The target is a mitochondrial 4-hydroxy-2-oxoglutarate aldolase from the leotiomyceta fungi, possibly just one domain of it.

Target sequence: MDSELIAALAKQNENIVGVKLTCASVGKITRLSACLTPESFAIFGGQSDFLIGGLSVGSAGCIAAFANVFPKTISRIYDLYKKGEVAEALRLHRIAALAESPCKSGIASTKYAAAIYSAKRAGIEGAEEKLRPRRPYEPPSEAAKEGVRTAMALMESIEDGF

Its site spans strands around G18–L21, F44 and G61–A64, neighbouring helices bearing N68 and K111, and a loop carrying R134. The binder is an 82-residue miniprotein.

Starting design: VSAGRTPLPTNDPEANVRRNLALMMDPENPDDDYEEDVAVLIDLSELFKRPKAVIDDDGNVYADDPEVLRAARRALGLDDDQ

Predicted complex (target, then binder):
Amino acid sequence: MDSELIAALAKQNENIVGVKLTCASVGKITRLSACLTPESFAIFGGQSDFLIGGLSVGSAGCIAAFANVFPKTISRIYDLYKKGEVAEALRLHRIAALAESPCKSGIASTKYAAAIYSAKRAGIEGAEEKLRPRRPYEPPSEAAKEGVRTAMALMESIEDGF
Amino acid sequence: VSAGRTPLPTNDPEANVRRNLALMMDPENPDDDYEEDVAVLIDLSELFKRPKAVIDDDGNVYADDPEVLRAARRALGLDDDQ
């Protein structure tokens, strides 16, 4: 859907109060923020790796699968940016963007990362087994698991400090 | 909220994660819908005093209220589900 259709739906339907944009188009966020006010409509980026880009042009935040893995750090990036601590927000944002790379290969790596970094932190027993992907997806290989742990090691230490 | 509805995120990211983890672990839930989440967001309940929906640019609907979900799907031109 383009920005004109989204804006029309929002204006015609008072119960539609926000949109999740899965494309990384900052221009689409800008167009929507020009047509709709934040008091009546919230614009969310659909991935965490353009959270700051979206915030800079009027987004309300993001709705992103990676926030299931490191919710405190993604929230901290938002809070720092909103407080005007842009340099520290960007430092964390760049680290999070690179750490997200294994999740872009699919649901198996994403559910594995959620199991070992957030579900276990939440005290969920057997989290890795409970978060195994369902058919037709295969569980991650041991090499893919090591790739997750390597890519996310710095984010893990940052998240644990909050 | 396992009944095929995608819940609205809140401004409490740890609560959103616990809810999403529960959906991801639910054996009755389809695997393909587990990417929902949550960043820090304004709390839409505080901003708006009425039942609410968020849409995505692929035509999916996030709503807690079944009547709001049906109305938003109808506005998108989707068939109404039972």
């Amino acid at each position: 859907m383009d920005s004109e259709l989204i804006a029309a739906l929002a204006k015609q339907n008072e119960n539609i109060v926000g949109v999740k944009l899965t494309c990384a188009s900052v221009g689409k966020i800008t167009r929507l923020s020009a047509c709709l006010t934040p008091e009546s409509f919230a614009i969310f980026g659909g991935q965490s790796d353009f959270l700051i880009g979206g915030l800079s042009v009027g987004s309300a935040g993001c709705i992103a699968a990676f926030a299931n893995v490191f919710p405190k750090t993604i929230s901290r990036i938002y809070d720092l940016y909103k407080k005007g601590e842009v340099a520290e927000a960007l430092r964390l944002h760049r680290i999070a963007a690179l750490a997200e790379s294994p999740c872009k290969s699919g649901i198996a790596s994403t559910k594995y990362a959620a199991a070992i970094y957030s579900a276990k932190r939440a005290g969920i027993e057997g989290a890795e087994e409970k978060l195994r992907p369902r058919r037709p997806y295969e569980p991650p290989s041991e090499a893919a698991k090591e790739g997750v742990r390597t890519a996310m090691a710095l984010m893990e230490s940052i998240e644990d400090g909050f | 909220v396992s009944a095929g509805r995608t819940p609205l995120p809140t401004n409490d990211p740890e609560a959103n994660v616990r809810r999403n983890l529960a959906l991801m672990m639910d054996p009755e839930n389809p695997d393909d819908d587990y990417e929902e989440d949550v960043a820090v967001l304004i709390d839409l309940s505080e901003l708006f005093k009425r039942p609410k929906a968020v849409i995505d640019d692929d035509g999916n609907v996030y709503a807690d209220d079944p009547e709001v979900l049906r109305a938003a799907r109808r506005a998108l031109g989707l068939d109404d589900d039972q």

All structures and outcomes here come from computation, with nothing measured at the bench. Each design is built from the best design so far and compared with it, and mutations always refer to the binder.

Problem. How does the starting design respond to V38→I/A53→V, in its first and second strands?

Solution. It is predicted to bind more weakly, and both mutations are dropped. V38 only grazed target C62–A64, while A53 made backbone hydrogen bonds with target N15 and V17. Extra bulk may disturb that strand pairing, but the mutant has no reliable modelled pose to show which change matters.

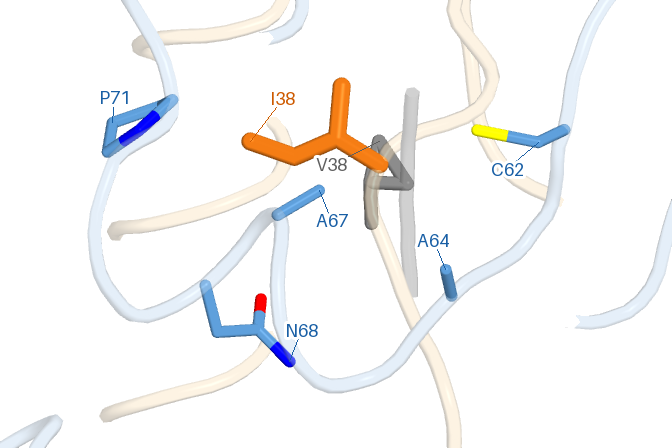
V38→I near target C62, A64 and N68, with the old side chain gray, the new one orange and target residues blue, as in all the close-ups. In every panel, a dashed line is a polar contact in that particular model; a bond that most other predictions lack is treated as absent in the text.

Problem. What follows from N20→L in the first helix, together with Y34→K/D57→E in loops?

Solution. The calculation finds little difference, so the starting design stays. L20 cannot keep asparagine's hydrogen bond to target N68, and K34 gives up tyrosine's packing on target K111. E57, still acidic, retains the hydrogen bonds to target T22 and the salt bridge to K28, trading a bond with M1 for one with C23.

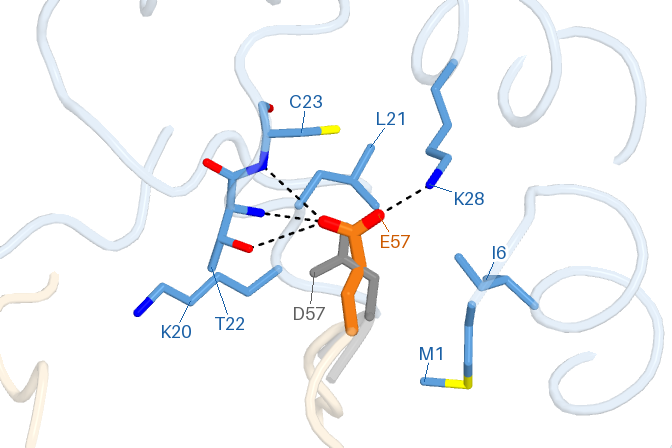
D57→E beside target K20, T22, C23 and K28.

Problem. Consider M25→D/I55→S/L76→I, in the first helix, second strand and second helix. How does this design fare?

Solution. It scores far below the starting design and is discarded. M25 lay against target I124, K130 and L131, I55 against target I16 and V19, and L76 against target M1. No dependable pose emerges, but putting a charge and a small hydroxyl on hydrophobic patches is a plausible cause.

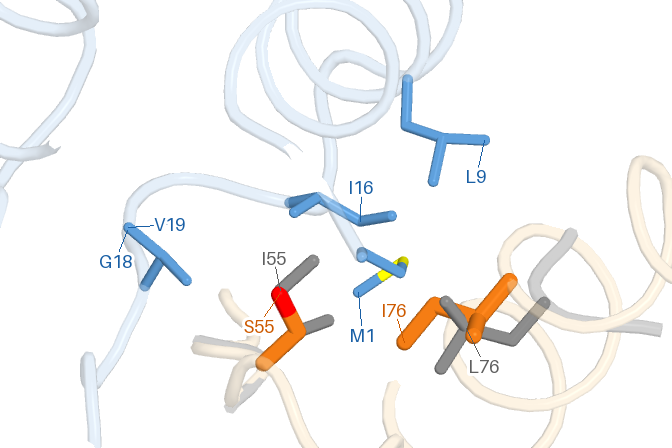
I55→S/L76→I near target M1, I16 and V19.

Problem. What does D32→Y in a loop do alongside V38→W/V40→S in the first strand?

Solution. Predicted binding is about the same, and nothing is kept. Y32 gains packing on target R134 and a backbone hydrogen bond to K111, while binder D26 loses its bond to R134. W38 and S40 only brush the target, as the valines did. Tolerance of tryptophan suggests that size at position 38 does not explain the earlier V38→I/A53→V result.

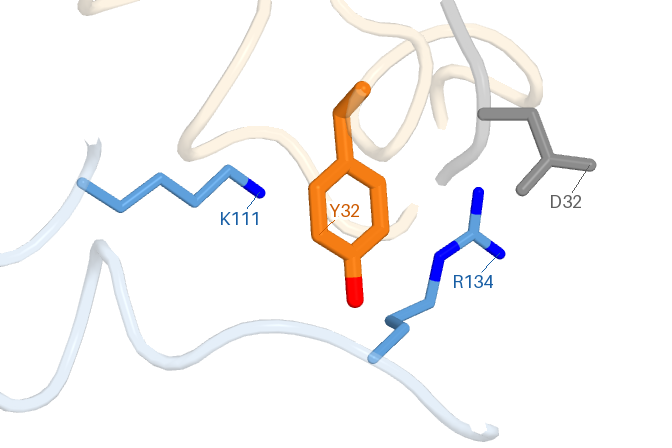
D32→Y beside target K111 and R134, with the old binder laid onto the new pose.

Problem. Where does I55→T/G59→A, in the second and third strands, leave the design?

Solution. The calculation strongly disfavors it, and it is set aside with no trustworthy pose. Threonine keeps isoleucine's branching but offers less hydrophobic surface to target I16 and V19. Both polar replacements of I55 thus accompany large losses, though neither comes alone. G59 hardly met target M1, yet alanine there could strain the binder's fold.

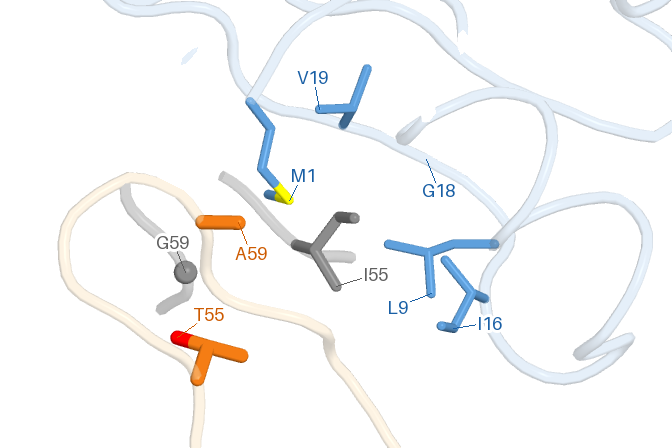
I55→T/G59→A near target M1, I16 and V19, with the variant laid onto the earlier design's pose.

Problem. What happens with the single loop mutation E35→V?

Solution. The modelled interface is essentially unchanged, so E35 remains. Glutamate only skimmed target A65 and I107, and valine only skims target N68. Neither side chain has much to grip in this pose.

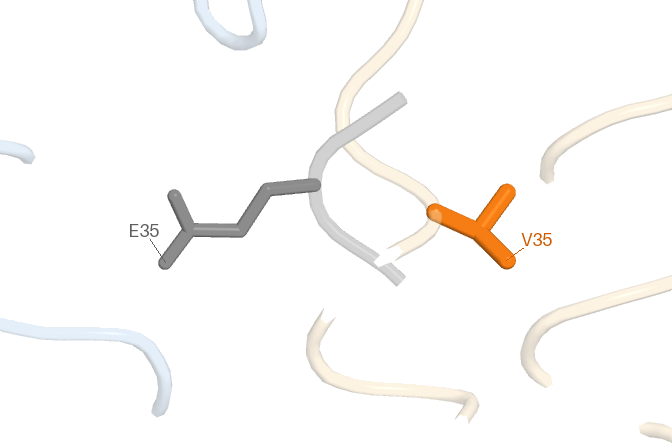
E35→V, with the old binder laid onto the new pose and no target residue close enough to draw.

Problem. L41→G removes a side chain from the first strand. What is the effect?

Solution. The design is predicted to bind more tightly and becomes the best design so far. Leucine's packing on target G61 and C62 goes, as does the salt bridge from binder E14 to target K72. However, binder I42 now pairs its backbone with target A60, and binder P51 hydrogen-bonds to target N15. Leucine probably held the strand away from the target's backbone.

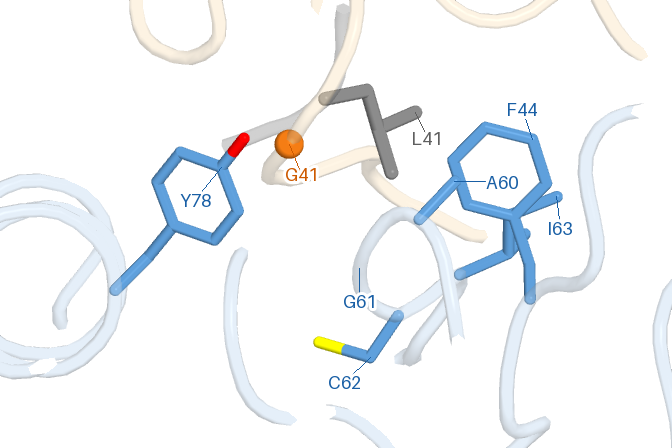
L41→G beside target A60, G61, C62 and Y78.

Problem. With G41 in place, how does N16→D/A39→L, in the first helix and first strand, compare?

Solution. The modelled interface improves, and both mutations are carried forward. Alanine scarcely reached the target, whereas L39 packs on target F44 and I63, and binder I42 joins it on F44. Position 16 makes no lasting contact either way. Filling this hydrophobic patch is the likelier explanation, although the mutations are not tested separately.

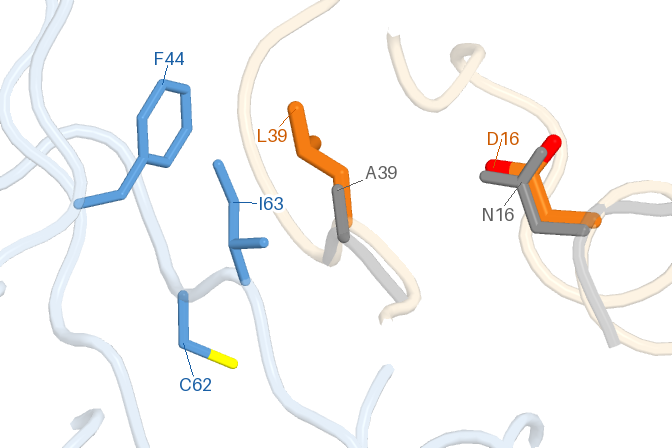
A39→L/N16→D, with target F44, C62 and I63.

Problem. How does K52→V, just before the second strand, affect the design?

Solution. It scores about level with the best design so far and is not adopted. Valine rests on target V17 as lysine did, suggesting that this contact needs no charge. Binder F48 loses its packing on target E39 and F41 at no apparent cost.

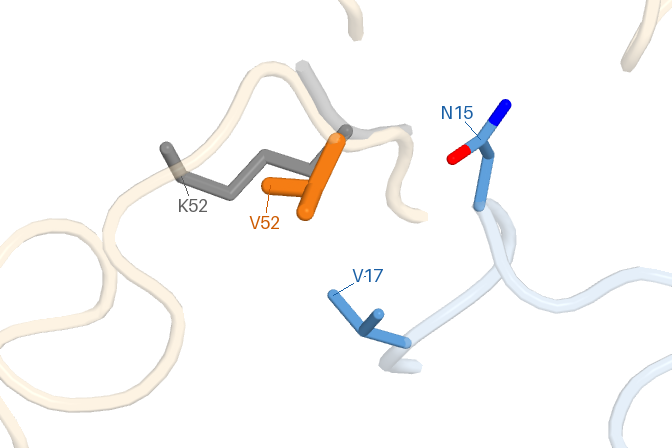
K52→V beside target N15 and V17.

Problem. Take D33→M/F48→M in loops and A72→W in the second helix. What results?

Solution. Predicted binding is much weaker, and all are rejected. F48 spread its ring over target V17, E39, S40 and F41, but methionine holds only V17. W72 adds target L9 to alanine's contact with I16, while nearby binder R50 and P51 lose hydrogen bonds to the target. M33 makes no steady contact. The missing ring, crowding by tryptophan, or both may be responsible.

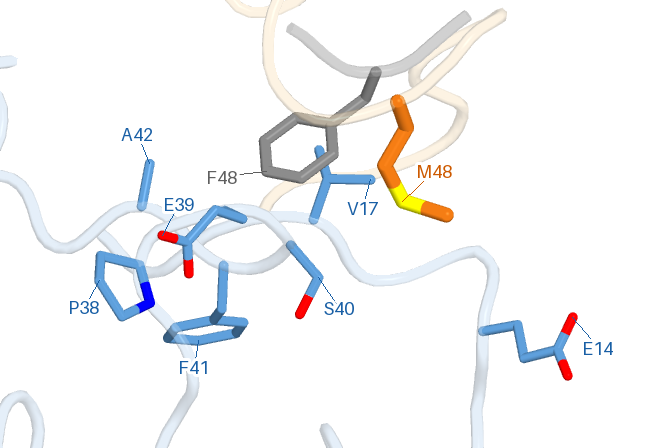
F48→M beside target V17, E39, S40 and F41.

Problem. What comes of adding a charge to the second helix with A71→E?

Solution. The calculation neither favors nor disfavors it, and A71 stays. Alanine had no steady contact, and glutamate merely grazes target N15. The position appears to lie outside the working interface.

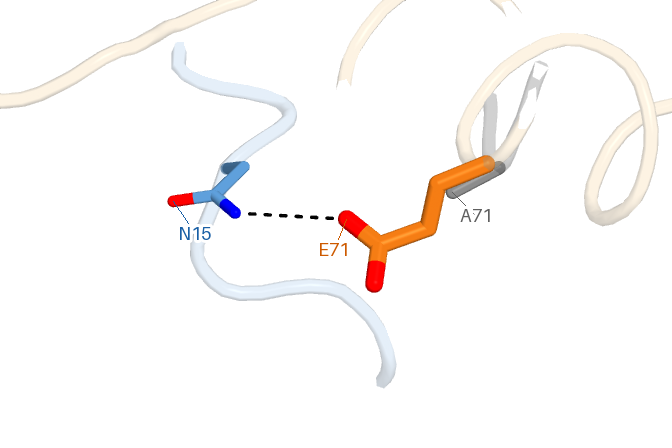
A71→E near target N15.

Problem. How does E14→M/D26→L/D56→L, replacing acids in the first helix, a loop and the second strand, perform?

Solution. Predicted binding holds steady, so the mutations are left behind. M14 still packs on target P71 and K72, L26 keeps the backbone hydrogen bond to target R134, and L56 still lies against target K20. None of these contacts requires an acid. Elsewhere, binder D57 loses its salt bridge to target K28 while binder D33 gains one to target K111.

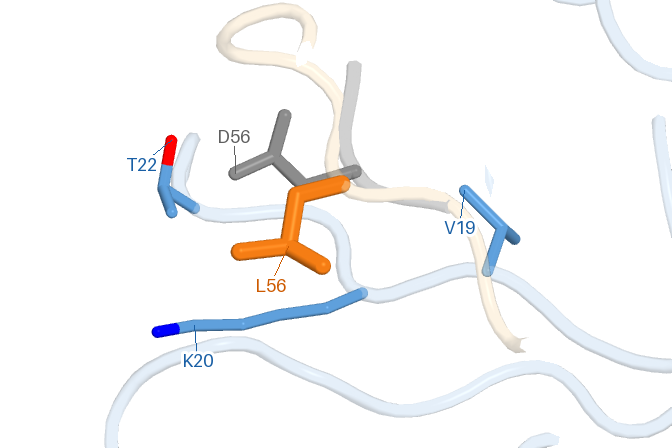
D56→L beside target V19, K20 and T22.

Problem. What is the outcome of N29→K/D57→T in loops with A72→M in the second helix?

Solution. This design scores below the best design so far and is dropped. K29 loses the backbone hydrogen bond to target R134, perhaps repelled by the like charge. T57 still bonds to target T22 but cannot form a salt bridge with K28, though the previous design lost that bridge harmlessly. M72 adds contact with target N13, while binder V68 leaves target N15. No single cause can be isolated.

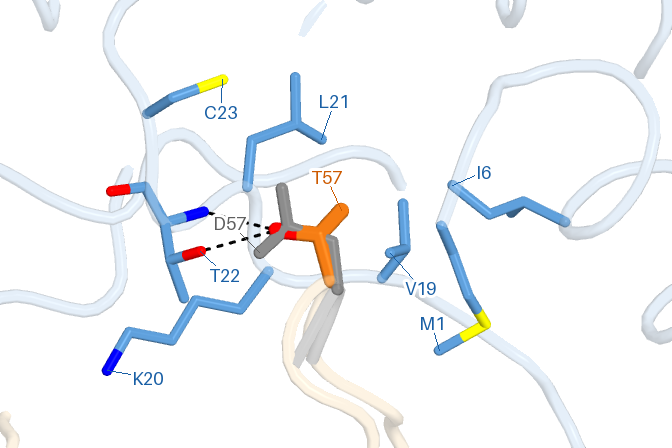
D57→T beside target M1, K20, L21 and T22.

Problem. What does removing charges through D26→N/D33→G in a loop and D56→N in the second strand do?

Solution. The modelled interface barely shifts, and the design is not retained. N26 preserves the backbone bond to target R134, N56 packs on target K20, and G33 remains marginal near target Y137. Again, positions 26 and 56 seem indifferent to losing their charge.

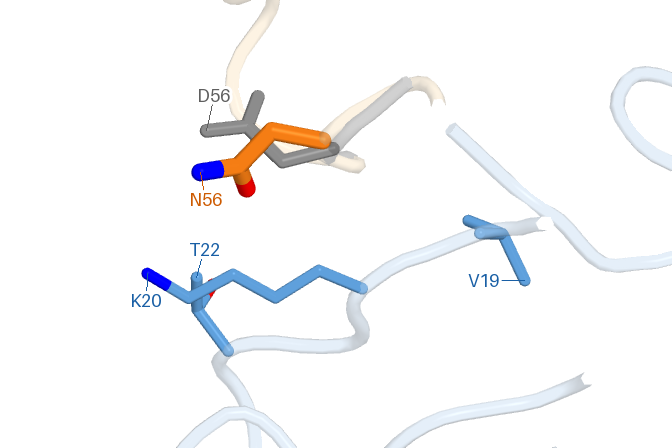
D56→N beside target V19, K20 and T22.

Problem. How does V40→I in the first strand fare with D33→S/K52→V in loops?

Solution. It scores much the same, and none of it is kept. V40 by now pairs its backbone with target C62 and packs on I74, S75 and Y78. Isoleucine keeps these and adds packing on target C62 and A67, so valine probably fills the space well enough. S33 stays peripheral, and V52 again rests on target V17.

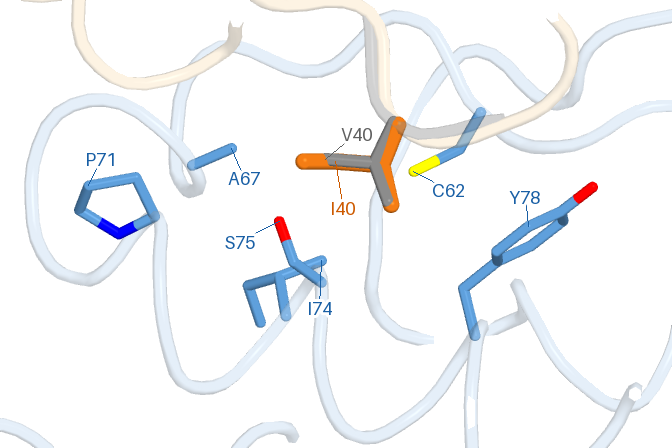
V40→I among target C62, A67, I74, S75 and Y78.

Problem. What happens with D31→Y/E35→V/E36→G, all in the loop leading into the first strand?

Solution. The calculation favors this design, which becomes the best design so far. V35 packs on target I107, T110 and K111, where glutamate had no steady contact. G36 keeps the backbone hydrogen bond to target N68, and Y31 only brushes target R134. Since E35→V alone was neutral in the starting design, valine may need glycine's flexibility or the earlier strand mutations to reach this patch.

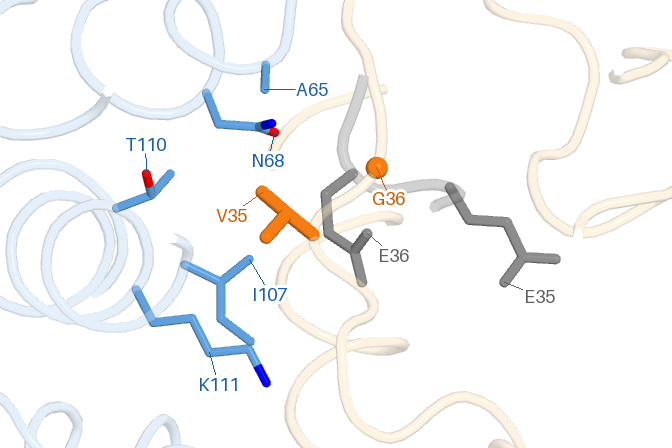
E35→V/E36→G near target N68, I107, T110 and K111, with the old binder laid onto the new pose.

Problem. What is the effect of L44→N, in the loop after the first strand?

Solution. The modelled interface deteriorates, so leucine stays. L44 packed on target F44, whereas asparagine finds no stable contact, and binder F48 also comes off target E39, S40 and F41. A polar amide suits an aromatic ring poorly, and leucine may help seat the whole loop.

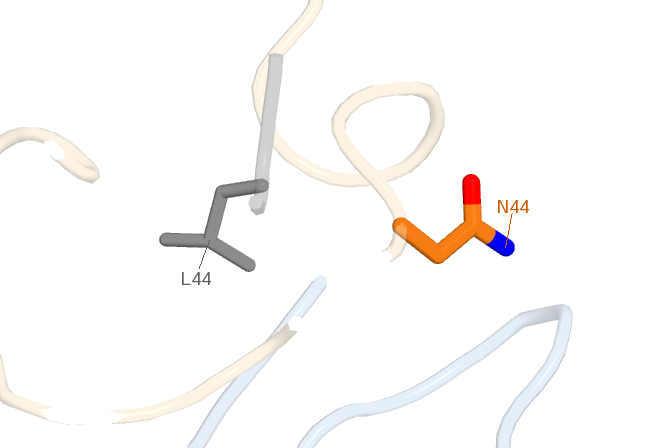
L44→N, with the old binder laid onto the new pose and no target residue close enough to draw.

Problem. How does P27→I/D33→F in a loop, with D56→Y in the second strand, compare?

Solution. It is predicted to bind more weakly and is discarded. F33 adds target I107 to its contact with Y137, Y56 still packs on target K20, and I27 hardly meets target R134. However, binder V35 loses target K111, and binder D37 loses target A64. Phenylalanine may crowd the loop, or removing proline may loosen it, but the contacts do not settle which.

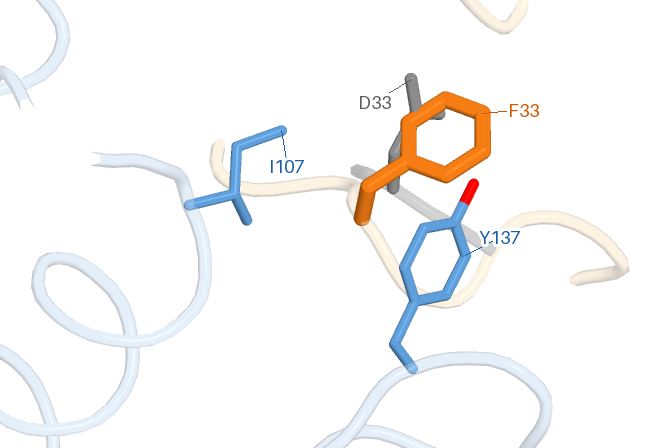
D33→F beside target I107 and Y137.

The best design overall carries N16→D/D31→Y/E35→V/E36→G/A39→L/L41→G. It scores far above the starting design, and its interface is predicted with confidence.

Final design: VSAGRTPLPTNDPEADVRRNLALMMDPENPYDDYVGDVLVGIDLSELFKRPKAVIDDDGNVYADDPEVLRAARRALGLDDDQ

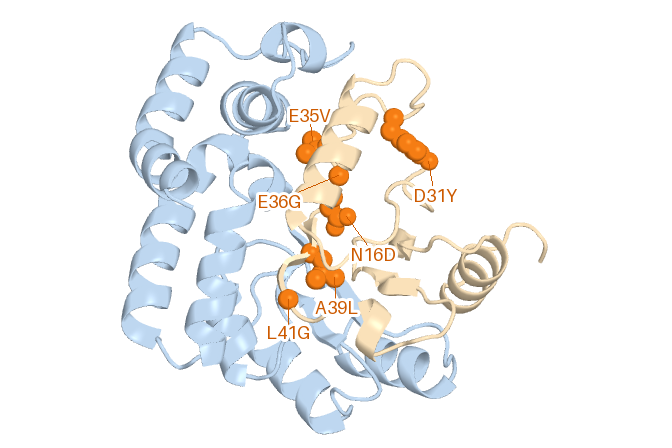
The final complex, with the target pale blue, the binder pale orange and side chains that differ from the start as orange spheres.

The predictions favor a binder that pairs its backbone with two stretches of this target: binder 38–42 along target A60–A64, and binder 53–57 along target N15–K20. Glycine is preferred to leucine at binder 41, apparently letting the first pairing extend. Hydrophobic side chains suit the surrounding patches: L39, I42 and L44 on target F44, valine or isoleucine at 40 against target I74 and Y78, and I55 on target I16 and V19. Binder M25 on target I124 and L131, F48 near target F41, and V35 on target I107 also look worth keeping, though the evidence comes from combined mutations. Binder D57, or glutamate there, fits target T22 and K28, while positions 26, 52, 56 and 71 tolerate changes in charge.

The calculation disfavors asparagine at binder 44 directly. Less certainly, it argues against polar residues at binder 25 and 55, losing the ring at 48, and enlarging A53 or A72.